Scientist: The target is a Peptidase A2 domain-containing protein from Agaricomycetes: MNSKIDRPRRSKAYESCLATYVNINGMEAFTLFDSGSSTDAISPDFARVSNTRIHTLDKPVPLQLGTVGSRASINYGVKTLVEFGNRVEEKYYLDVVNIDRYDAILGAPFMRRFGIRLDFESNLIIVSDMAIRALLPEEEATLLRSRDARRDGGENRQAH

The starting minibinder is: ESELIDAVADDEDEALEIVREYFAGSRSDVTIVGPAFSISRRAYVFAVRIDGELERYRVRLRQ

Predicted starting complex, target first:
Amino acid sequence: MNSKIDRPRRSKAYESCLATYVNINGMEAFTLFDSGSSTDAISPDFARVSNTRIHTLDKPVPLQLGTVGSRASINYGVKTLVEFGNRVEEKYYLDVVNIDRYDAILGAPFMRRFGIRLDFESNLIIVSDMAIRALLPEEEATLLRSRDARRDGGENRQAH
Amino acid sequence: ESELIDAVADDEDEALEIVREYFAGSRSDVTIVGPAFSISRRAYVFAVRIDGELERYRVRLRQ
């Protein structure tokens, strides 16, 4: 008999990442707070629908992700309004890269600059005096279903 | 800087309901975003866009 091992079954709460909405250029972006990212990024689709001005970088930069298998280059960036908690940055730089599932990723540069604390025990993202709850798996699922239903003319939670 | 709504809530869902009711009679175009929780004020804070202007309102946590 060969020996096999089952992958542990975990509740979805234990598997969820810390993600919530961040206002980017006046529009709510579903954003992952990823301490494994050395960059802050916005998806091309979100950059377009939020009307950010996309700039071509002088030199392409190899993309470094926390996961193996991505080989994209970073060729574009934006400088745009970012609001989170009580913090406002009028011209914050974000790389434009394809992102699965999320509209944006805020990584180490953002978290160091603004003093972000991640609280997995309480499911919070904390900036200064402000605590913002990360979405639960059920809320994420509802969001994704709602986006699929709205692709034919629906609207999200903020102005389009 | 946020304005205090004279009400208390047990959780963020109740706080959102309070804010929705506070603006329910408005004929303005109102969008409510939030909450965030202010640790020092022990209050839920909402950003409210009223006819394109952004204002902040808070509802205290009960206790």
């Amino acid at each position: 008999m060969n020996s096999k091992i089952d992958r542990p079954r975990r509740s979805k709460a234990y598997e969820s990442c810390l993600a919530t909405y961040v206002n980017i250029n006046g529009m709510e972006a579903f954003t992952l707070f990823d301490s494994g990212s050395s960059t802050d990024a916005i998806s091309p689709d979100f950059a377009r629908v939020s009307n950010t001005r996309i700039h071509t970088l002088d030199k392409p930069v190899p993309l470094q992700l926390g996961t193996v298998g991505s080989r994209a280059s970073i060729n574009y960036g934006v400088k745009t309004l970012v609001e989170f908690g009580n913090r406002v940055e009028e011209k914050y730089y974000l790389d434009v890269v394809n992102i699965d599932r999320y509209d944006a990723i805020l990584g180490a540069p953002f978290m160091r600059r603004f003093g972000i604390r991640l609280d997995f025990e309480s499911n919070l993202i904390i900036v200064s005096d402000m605590a913002i709850r990360a979405l639960l798996p059920e809320e994420e699922a509802t969001l994704l279903r709602s986006r699929d239903a709205r692709r034919d003319g629906g609207e999200n939670r903020q102005a389009h | 800087e946020s304005e205090l709504i004279d009400a208390v809530a047990d959780d963020e869902d109740e706080a959102l309901e309070i804010v929705r009711e506070y603006f329910a009679g408005s004929r303005s175009d109102v969008t409510i975003v939030g909450p965030a929780f202010s640790i020092s004020r022990r209050a839920y804070v909402f950003a409210v866009r009223i006819d394109g202007e952004l204002e902040r309102y808070r509802v205290r946590l009960r206790q």

Colleague: Every structure and change in binding discussed here is computed, not measured.

Scientist: Where does the binder's A36->R mutant land relative to the starting design, our reference?

Colleague: Far below it, in the prediction. Binder A36, on the second strand, rests against the target's I132. With arginine there, the binder has no dependable placement. A long, charged side chain probably suits that hydrophobic spot poorly. The reference stays.

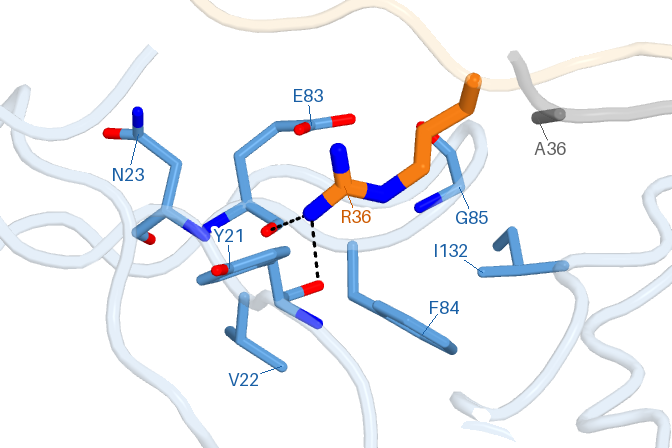
Binder edit A36->R near target Y21, F84 and I132, with the old side chain gray, the new one orange and target residues blue. In every panel, a dashed line is a polar contact in that particular model; some don't hold up in repeat predictions, and the text doesn't count them.

Scientist: What does P35->V, next door on that strand, do to binding strength?

Colleague: Predicted strength increases, and this becomes the reference. Proline makes no steady contact, and valine only grazes target I132. The binder shifts: its A36 trades I132 for M130, its E12 stops nestling against R133, and its R56 loses a salt bridge to E83. Those contacts hardly explain a gain, but removing proline restores a backbone NH and may make a more regular strand.

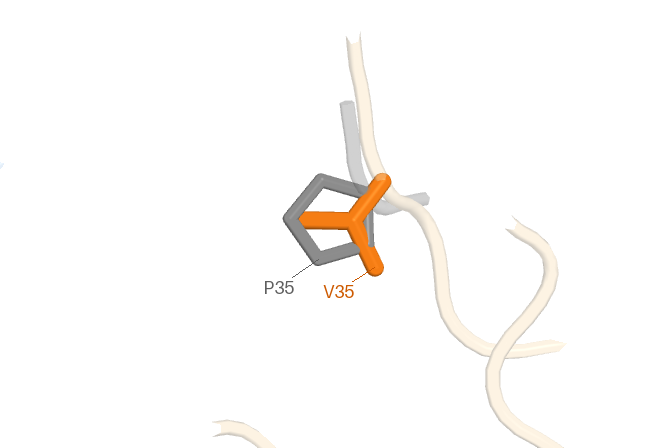
Binder edit P35->V, with no target residue close enough to be drawn.

Scientist: What comes of V35->L with I39->L?

Colleague: Decline, as modelled, so neither is kept. Binder I39, in the loop after the second strand, lies against target D129 and hydrogen-bonds to it through the backbone. The mutant's position is uncertain. Both edits preserve hydrophobicity, so shape may matter, though either could be responsible.

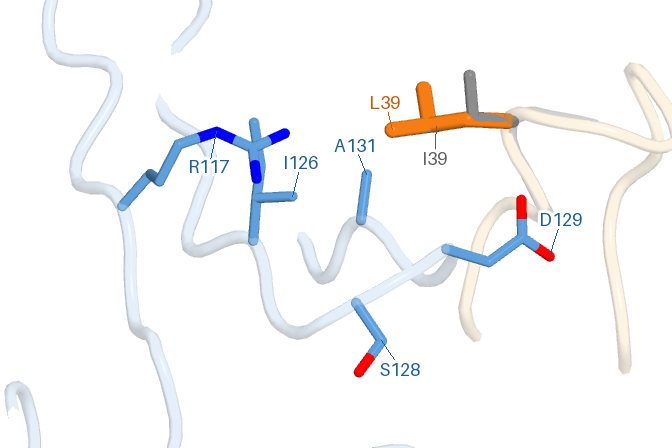
Binder edit I39->L near target I126, S128, D129 and A131.

Scientist: Does S38->N leave binding unchanged?

Colleague: No, predicted binding drops sharply, and the reference stands. Binder S38, on the second strand, hydrogen-bonds to target D129. With asparagine, no reliable arrangement emerges. In this setting, the longer side chain may be unable to replace serine's bond.

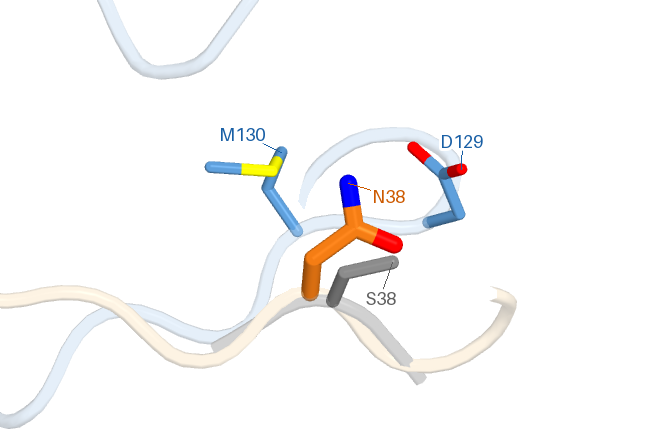
Binder edit S38->N beside target D129 and M130.

Scientist: Does the mutant with V35->P and L61->K bind more tightly or more loosely?

Colleague: Much more loosely, by prediction, with no trustworthy placement. Binder L61, on the fourth strand, has no steady target contact to lose. Restoring proline presumably undoes the earlier gain, but lysine may also contribute. We keep neither.

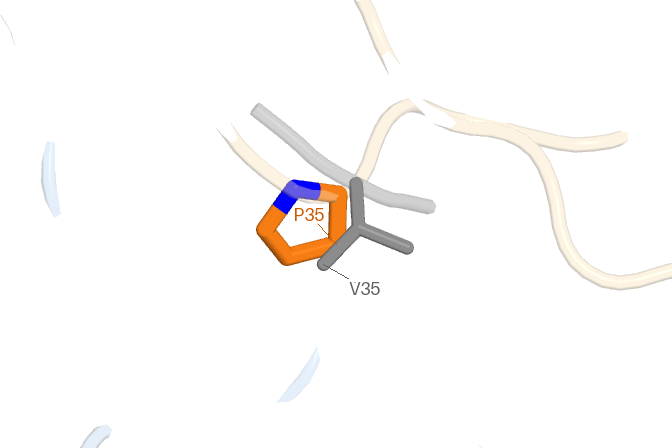
Binder edit V35->P, with the mutant laid onto the earlier pose and no target residue near enough to draw.

Scientist: Suppose someone swaps in S40->T and A43->I. Is that an upgrade?

Colleague: No, a predicted downgrade, so both are dropped. The binder's loop residue S40 hydrogen-bonds to target D129, while its A43, on the third strand, makes no steady contact. The mutant fails to settle convincingly. Added branching could disturb the loop or the neighbouring strand, and the two effects can't be separated.

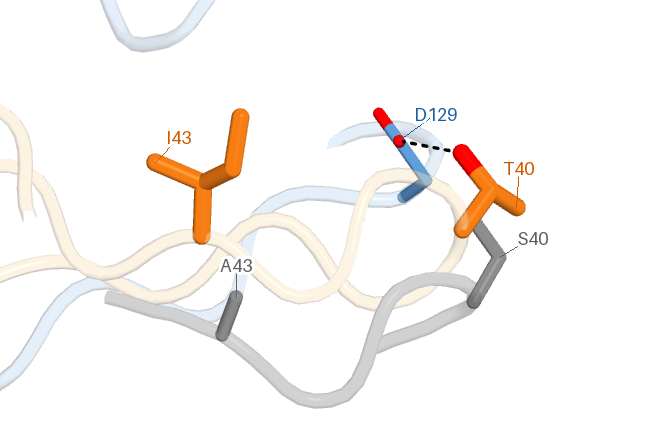
Binder edits S40->T and A43->I, with target D129.

Scientist: Where does V35->P with A36->S land?

Colleague: Far below the reference in the model, and neither carries forward. Binder V35 brushes target I132 and A36 leans on M130, whereas the mutant's placement is unresolved. Proline removes a backbone donor and serine brings a hydroxyl to a greasy surface, so either could hurt.

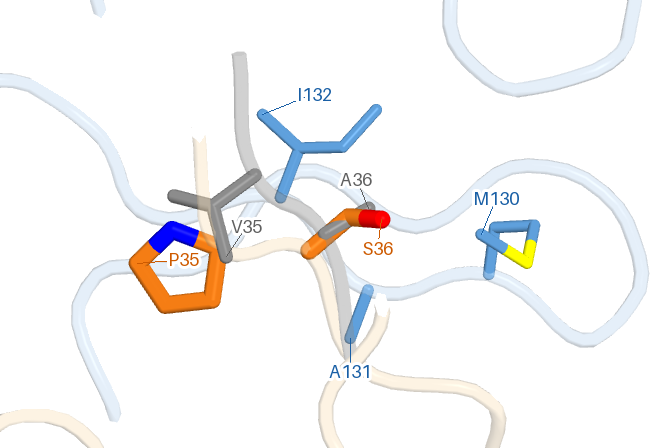
Binder edits A36->S and V35->P near target M130, A131 and I132.

Scientist: What is the impact of E12->Q with I39->R?

Colleague: Predicted binding strength is about the same, though the binder sits differently. Its E12, on the first helix, forms a salt bridge with target R133; glutamine instead lightly touches L143 and S146. Binder R39 gives up the bonds to D129 and pairs with target E28. The new contacts seem to offset the lost ones, and the reference stays.

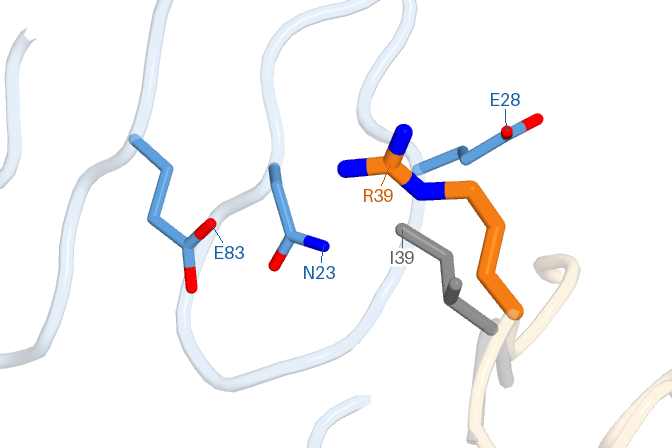
Binder edit I39->R near target N23, E28 and E83, with the old binder laid onto the new pose.

Scientist: A verdict on A36->Y with I39->Y?

Colleague: Decline, and a steep one in the prediction. The reference meets target M130 through A36 and D129 through I39, but the mutant finds no credible fit. Bulky rings may keep the backbones apart, though we can't say which matters more. Both are discarded.

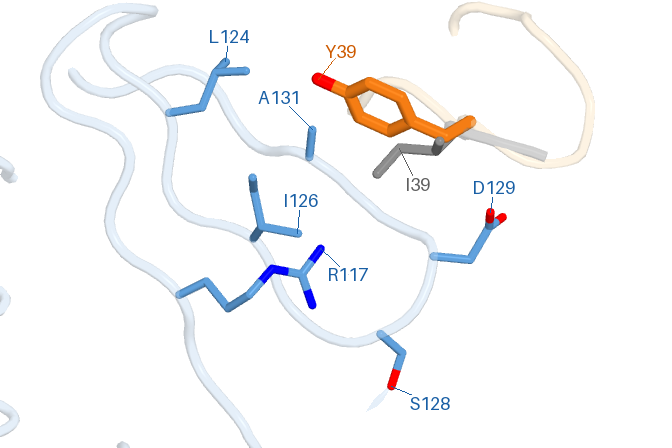
Binder edit I39->Y near target I126, D129 and A131, with the mutant laid onto the earlier pose.

Scientist: Is binding unchanged by G34->Q together with S38->N?

Colleague: No, computed binding goes up, making this the reference. Binder G34, on the second strand, has no steady contact. Glutamine hydrogen-bonds to target T20 and the backbone of Y21, and lies against I132. Binder N38 exchanges serine's bond to D129 for contact with M130. As the binder shifts, its V35 bonds backbone to backbone with R133 and its A36 returns to I132, although its loop loses some backbone bonding to D129.

Since S38->N alone fares badly, Q34 appears to make the difference, probably by anchoring a pose that accommodates asparagine.

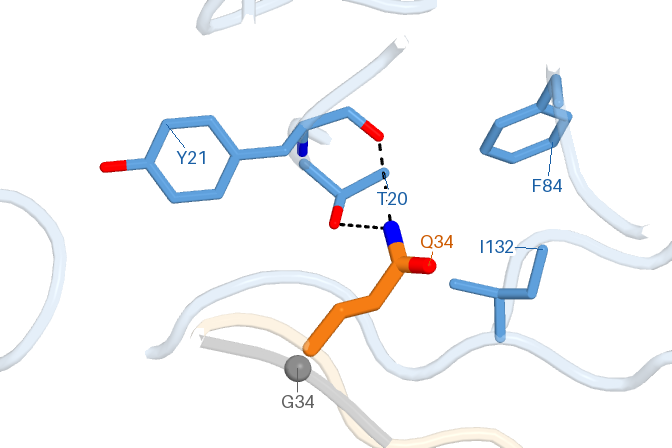
Binder edit G34->Q near target T20, Y21, F84 and I132, with the old binder laid onto the new pose.

Scientist: Tighter or looser with A36->M and S40->H?

Colleague: Far looser, the prediction says, so the reference holds. Binder M36 reaches beyond target I132 to G85 and M130, while H40 touches D129 without serine's hydrogen bond. The binder moves and gains contacts with E28 and A131, but Q34 loses T20 and I132, and V35 loses its backbone bond to R133. The new contacts seem a poor substitute for those anchors.

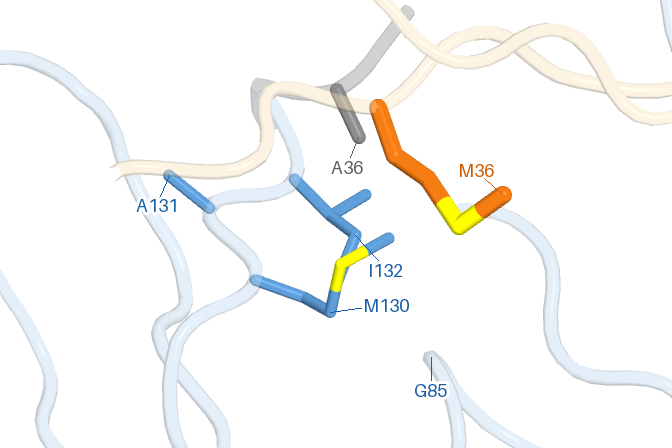
Binder edit A36->M among target G85, M130, A131 and I132.

Scientist: Would A36->I with N38->Y be an upgrade?

Colleague: No, a large modelled downgrade, and we keep neither. Binder I36 adds target M130 to its I132 contact, and Y38 meets M130 as asparagine does. Elsewhere in the binder, V35 gains contact with R133, S40 swaps close contact with D129 for a backbone hydrogen bond, and V45 leaves M130. Crowding around M130 is plausible, but the contacts don't settle it.

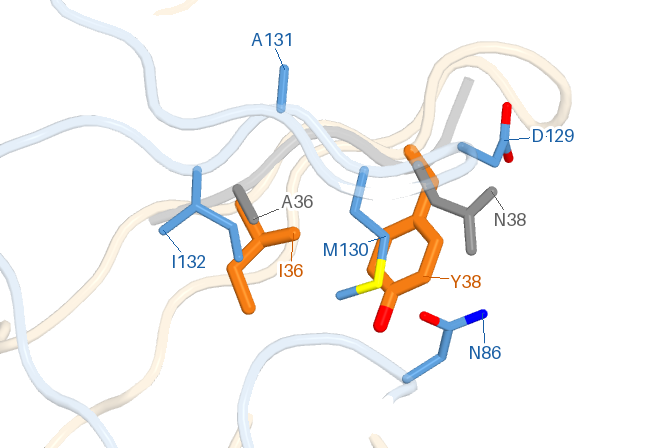
Binder edits A36->I and N38->Y near target D129, M130 and I132.

Scientist: And where does A36->I land alone?

Colleague: Far below the reference too, as predicted, so this edit suffices for a large loss and is dropped. Isoleucine touches target M130 and I132, while binder N38 and V45 both lose M130. I infer that even a hydrophobic side chain can be too big here, displacing its neighbours.

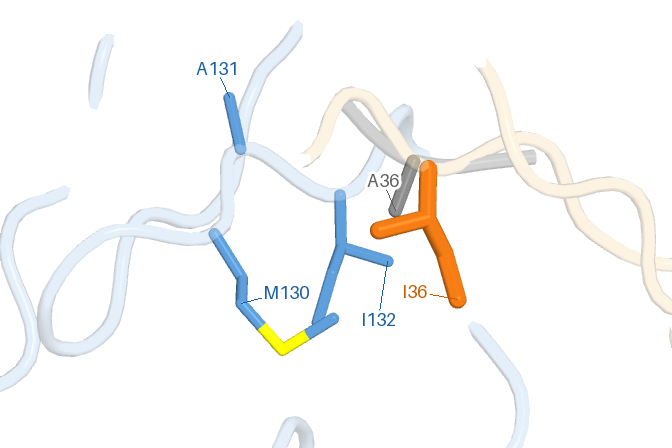
Binder edit A36->I beside target M130, A131 and I132.

Scientist: How do E12->I and I39->M affect binding strength?

Colleague: It increases in the prediction, and both join the reference. Binder I12 only skims target R133, so the salt bridge there is dispensable in this design. Binder M39 keeps isoleucine's backbone bond and contact with D129. Meanwhile the binder's V35 settles against R133 and its V45 leaves M130. Flexible methionine may fit the loop better, but neither edit can take sole credit.

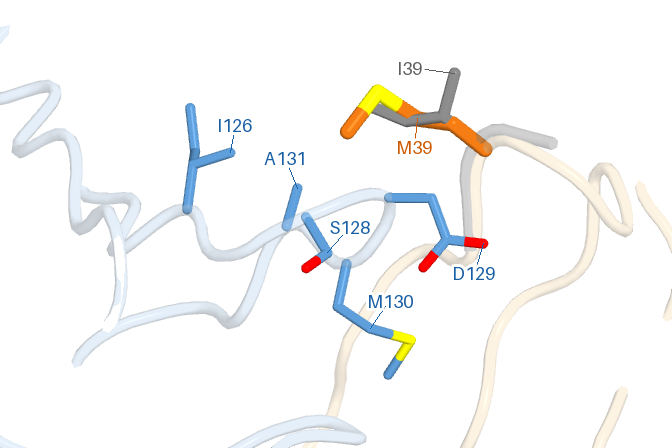
Binder edit I39->M near target I126, D129, M130 and A131.

Scientist: Sum up V35->I with N38->F.

Colleague: Decline, a large predicted one, leaving the reference in place. Binder V35 pairs its backbone with target R133, and N38 rests on M130. With both enlarged, the model can't place the binder with any assurance. Extra bulk may obstruct the strand pairing from either position.

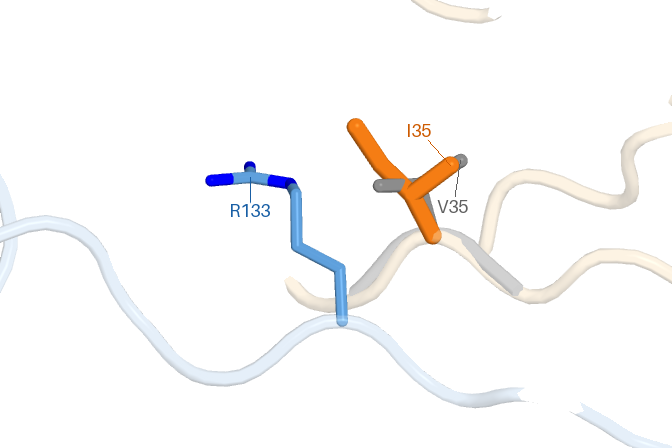
Binder edit V35->I beside target R133.

Scientist: Do I12->M and A36->R leave binding as it is?

Colleague: No, expected binding falls a long way, and both are set aside. Binder M12 makes fuller contact with target R133 and reaches L124, while R36 spreads across M130 and I132. More contact is no guarantee of improvement. Arginine is the likelier culprit, given its earlier result alone, though methionine isn't cleared.

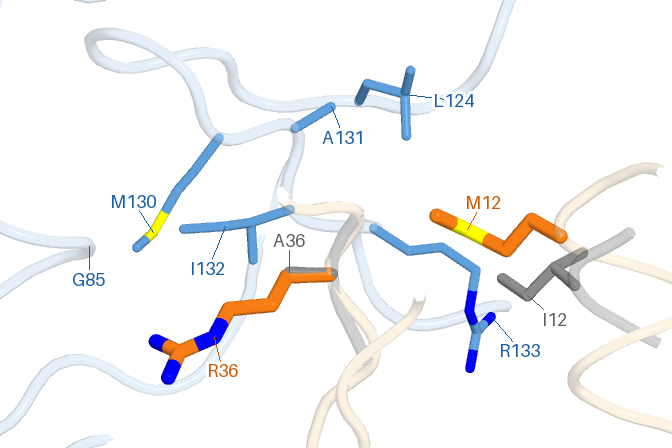
Binder edits A36->R and I12->M near target L124, M130, I132 and R133.

Scientist: Does Q34->R with V35->S bind more tightly or more loosely?

Colleague: Much more loosely in the model, so the reference remains. Binder S35 keeps valine's backbone bond and contact with target R133. Binder R34 forms a salt bridge with E28 but abandons T20, Y21 and I132. Further salt bridges, from binder D13 to R133 and binder R20 to E139, don't rescue it. Losing glutamine's hydrogen bonds is the likely cost, although serine may contribute.

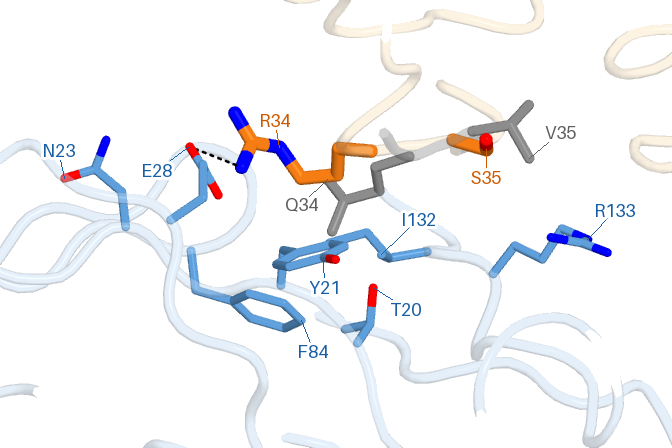
Binder edits Q34->R and V35->S near target T20, Y21, E28 and R133.

Scientist: Suppose we swap in F37->M. An upgrade?

Colleague: No, a computed downgrade, so phenylalanine stays. Both residues pair their backbone with target A131, so the contacts don't explain it. The ring may help support the binder's second strand.

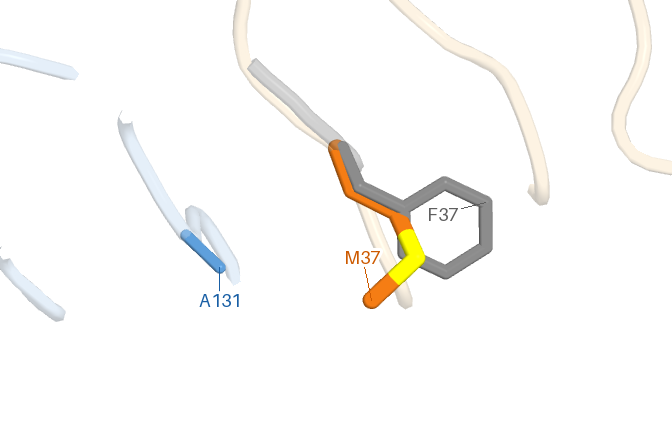
Binder edit F37->M beside target A131.

Scientist: Where does L16->F with V35->A land?

Colleague: Above the reference, by prediction, and both are kept. On the binder's first helix, L16 scarcely reaches target R133, whereas phenylalanine lies against it, an arrangement that suits an aromatic ring and arginine. Binder A35 keeps the backbone bond to R133 while giving up valine's side-chain contact. Binder R49 also comes against target R150, despite their like charges. Alanine may make room for the ring, but the edits aren't tested separately.

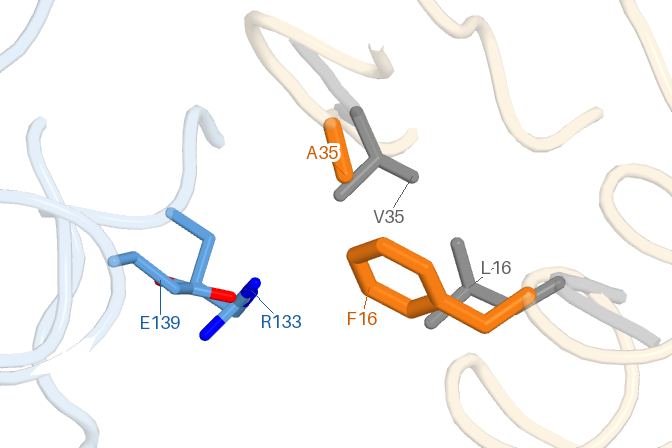
Binder edits V35->A and L16->F near target R133 and E139.

Scientist: Which design is best overall?

Colleague: That last mutant, with a confidently modelled interface and predicted binding far better than the start. It carries E12->I, L16->F, G34->Q, P35->A, S38->N and I39->M: ESELIDAVADDIDEAFEIVREYFAGSRSDVTIVQAAFNMSRRAYVFAVRIDGELERYRVRLRQ

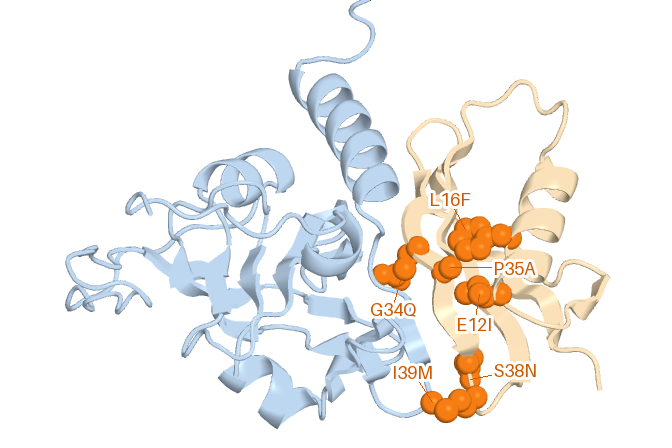
The whole final complex, with the target pale blue, the binder pale orange and side chains that differ from the start as orange spheres.

Scientist: So what does this target want from a binder?

Colleague: The predictions favor a strand and loop running along target D129 to R133, with the backbones of binder positions 35, 37 and 39 bonded to R133, A131 and D129. They favor glutamine at 34 to reach target T20 and Y21, a small residue other than proline at 35, alanine at 36 against I132, and phenylalanine at 37.

Further along the binder, N38 suits target M130 when Q34 is present, flexible M39 covers D129 and M130, and S40 supplies a hydroxyl to D129. An aromatic at 16 against target R133 is favored in company with A35. At the edges, binder V33 meets target Y21, and binder R49 and L54 meet E28.

Above all, the predictions argue against enlarging position 36. They also discourage bulky rings at 38, though these appear only in paired edits, and trading the strand's hydrogen bonds for extra bulk or salt bridges.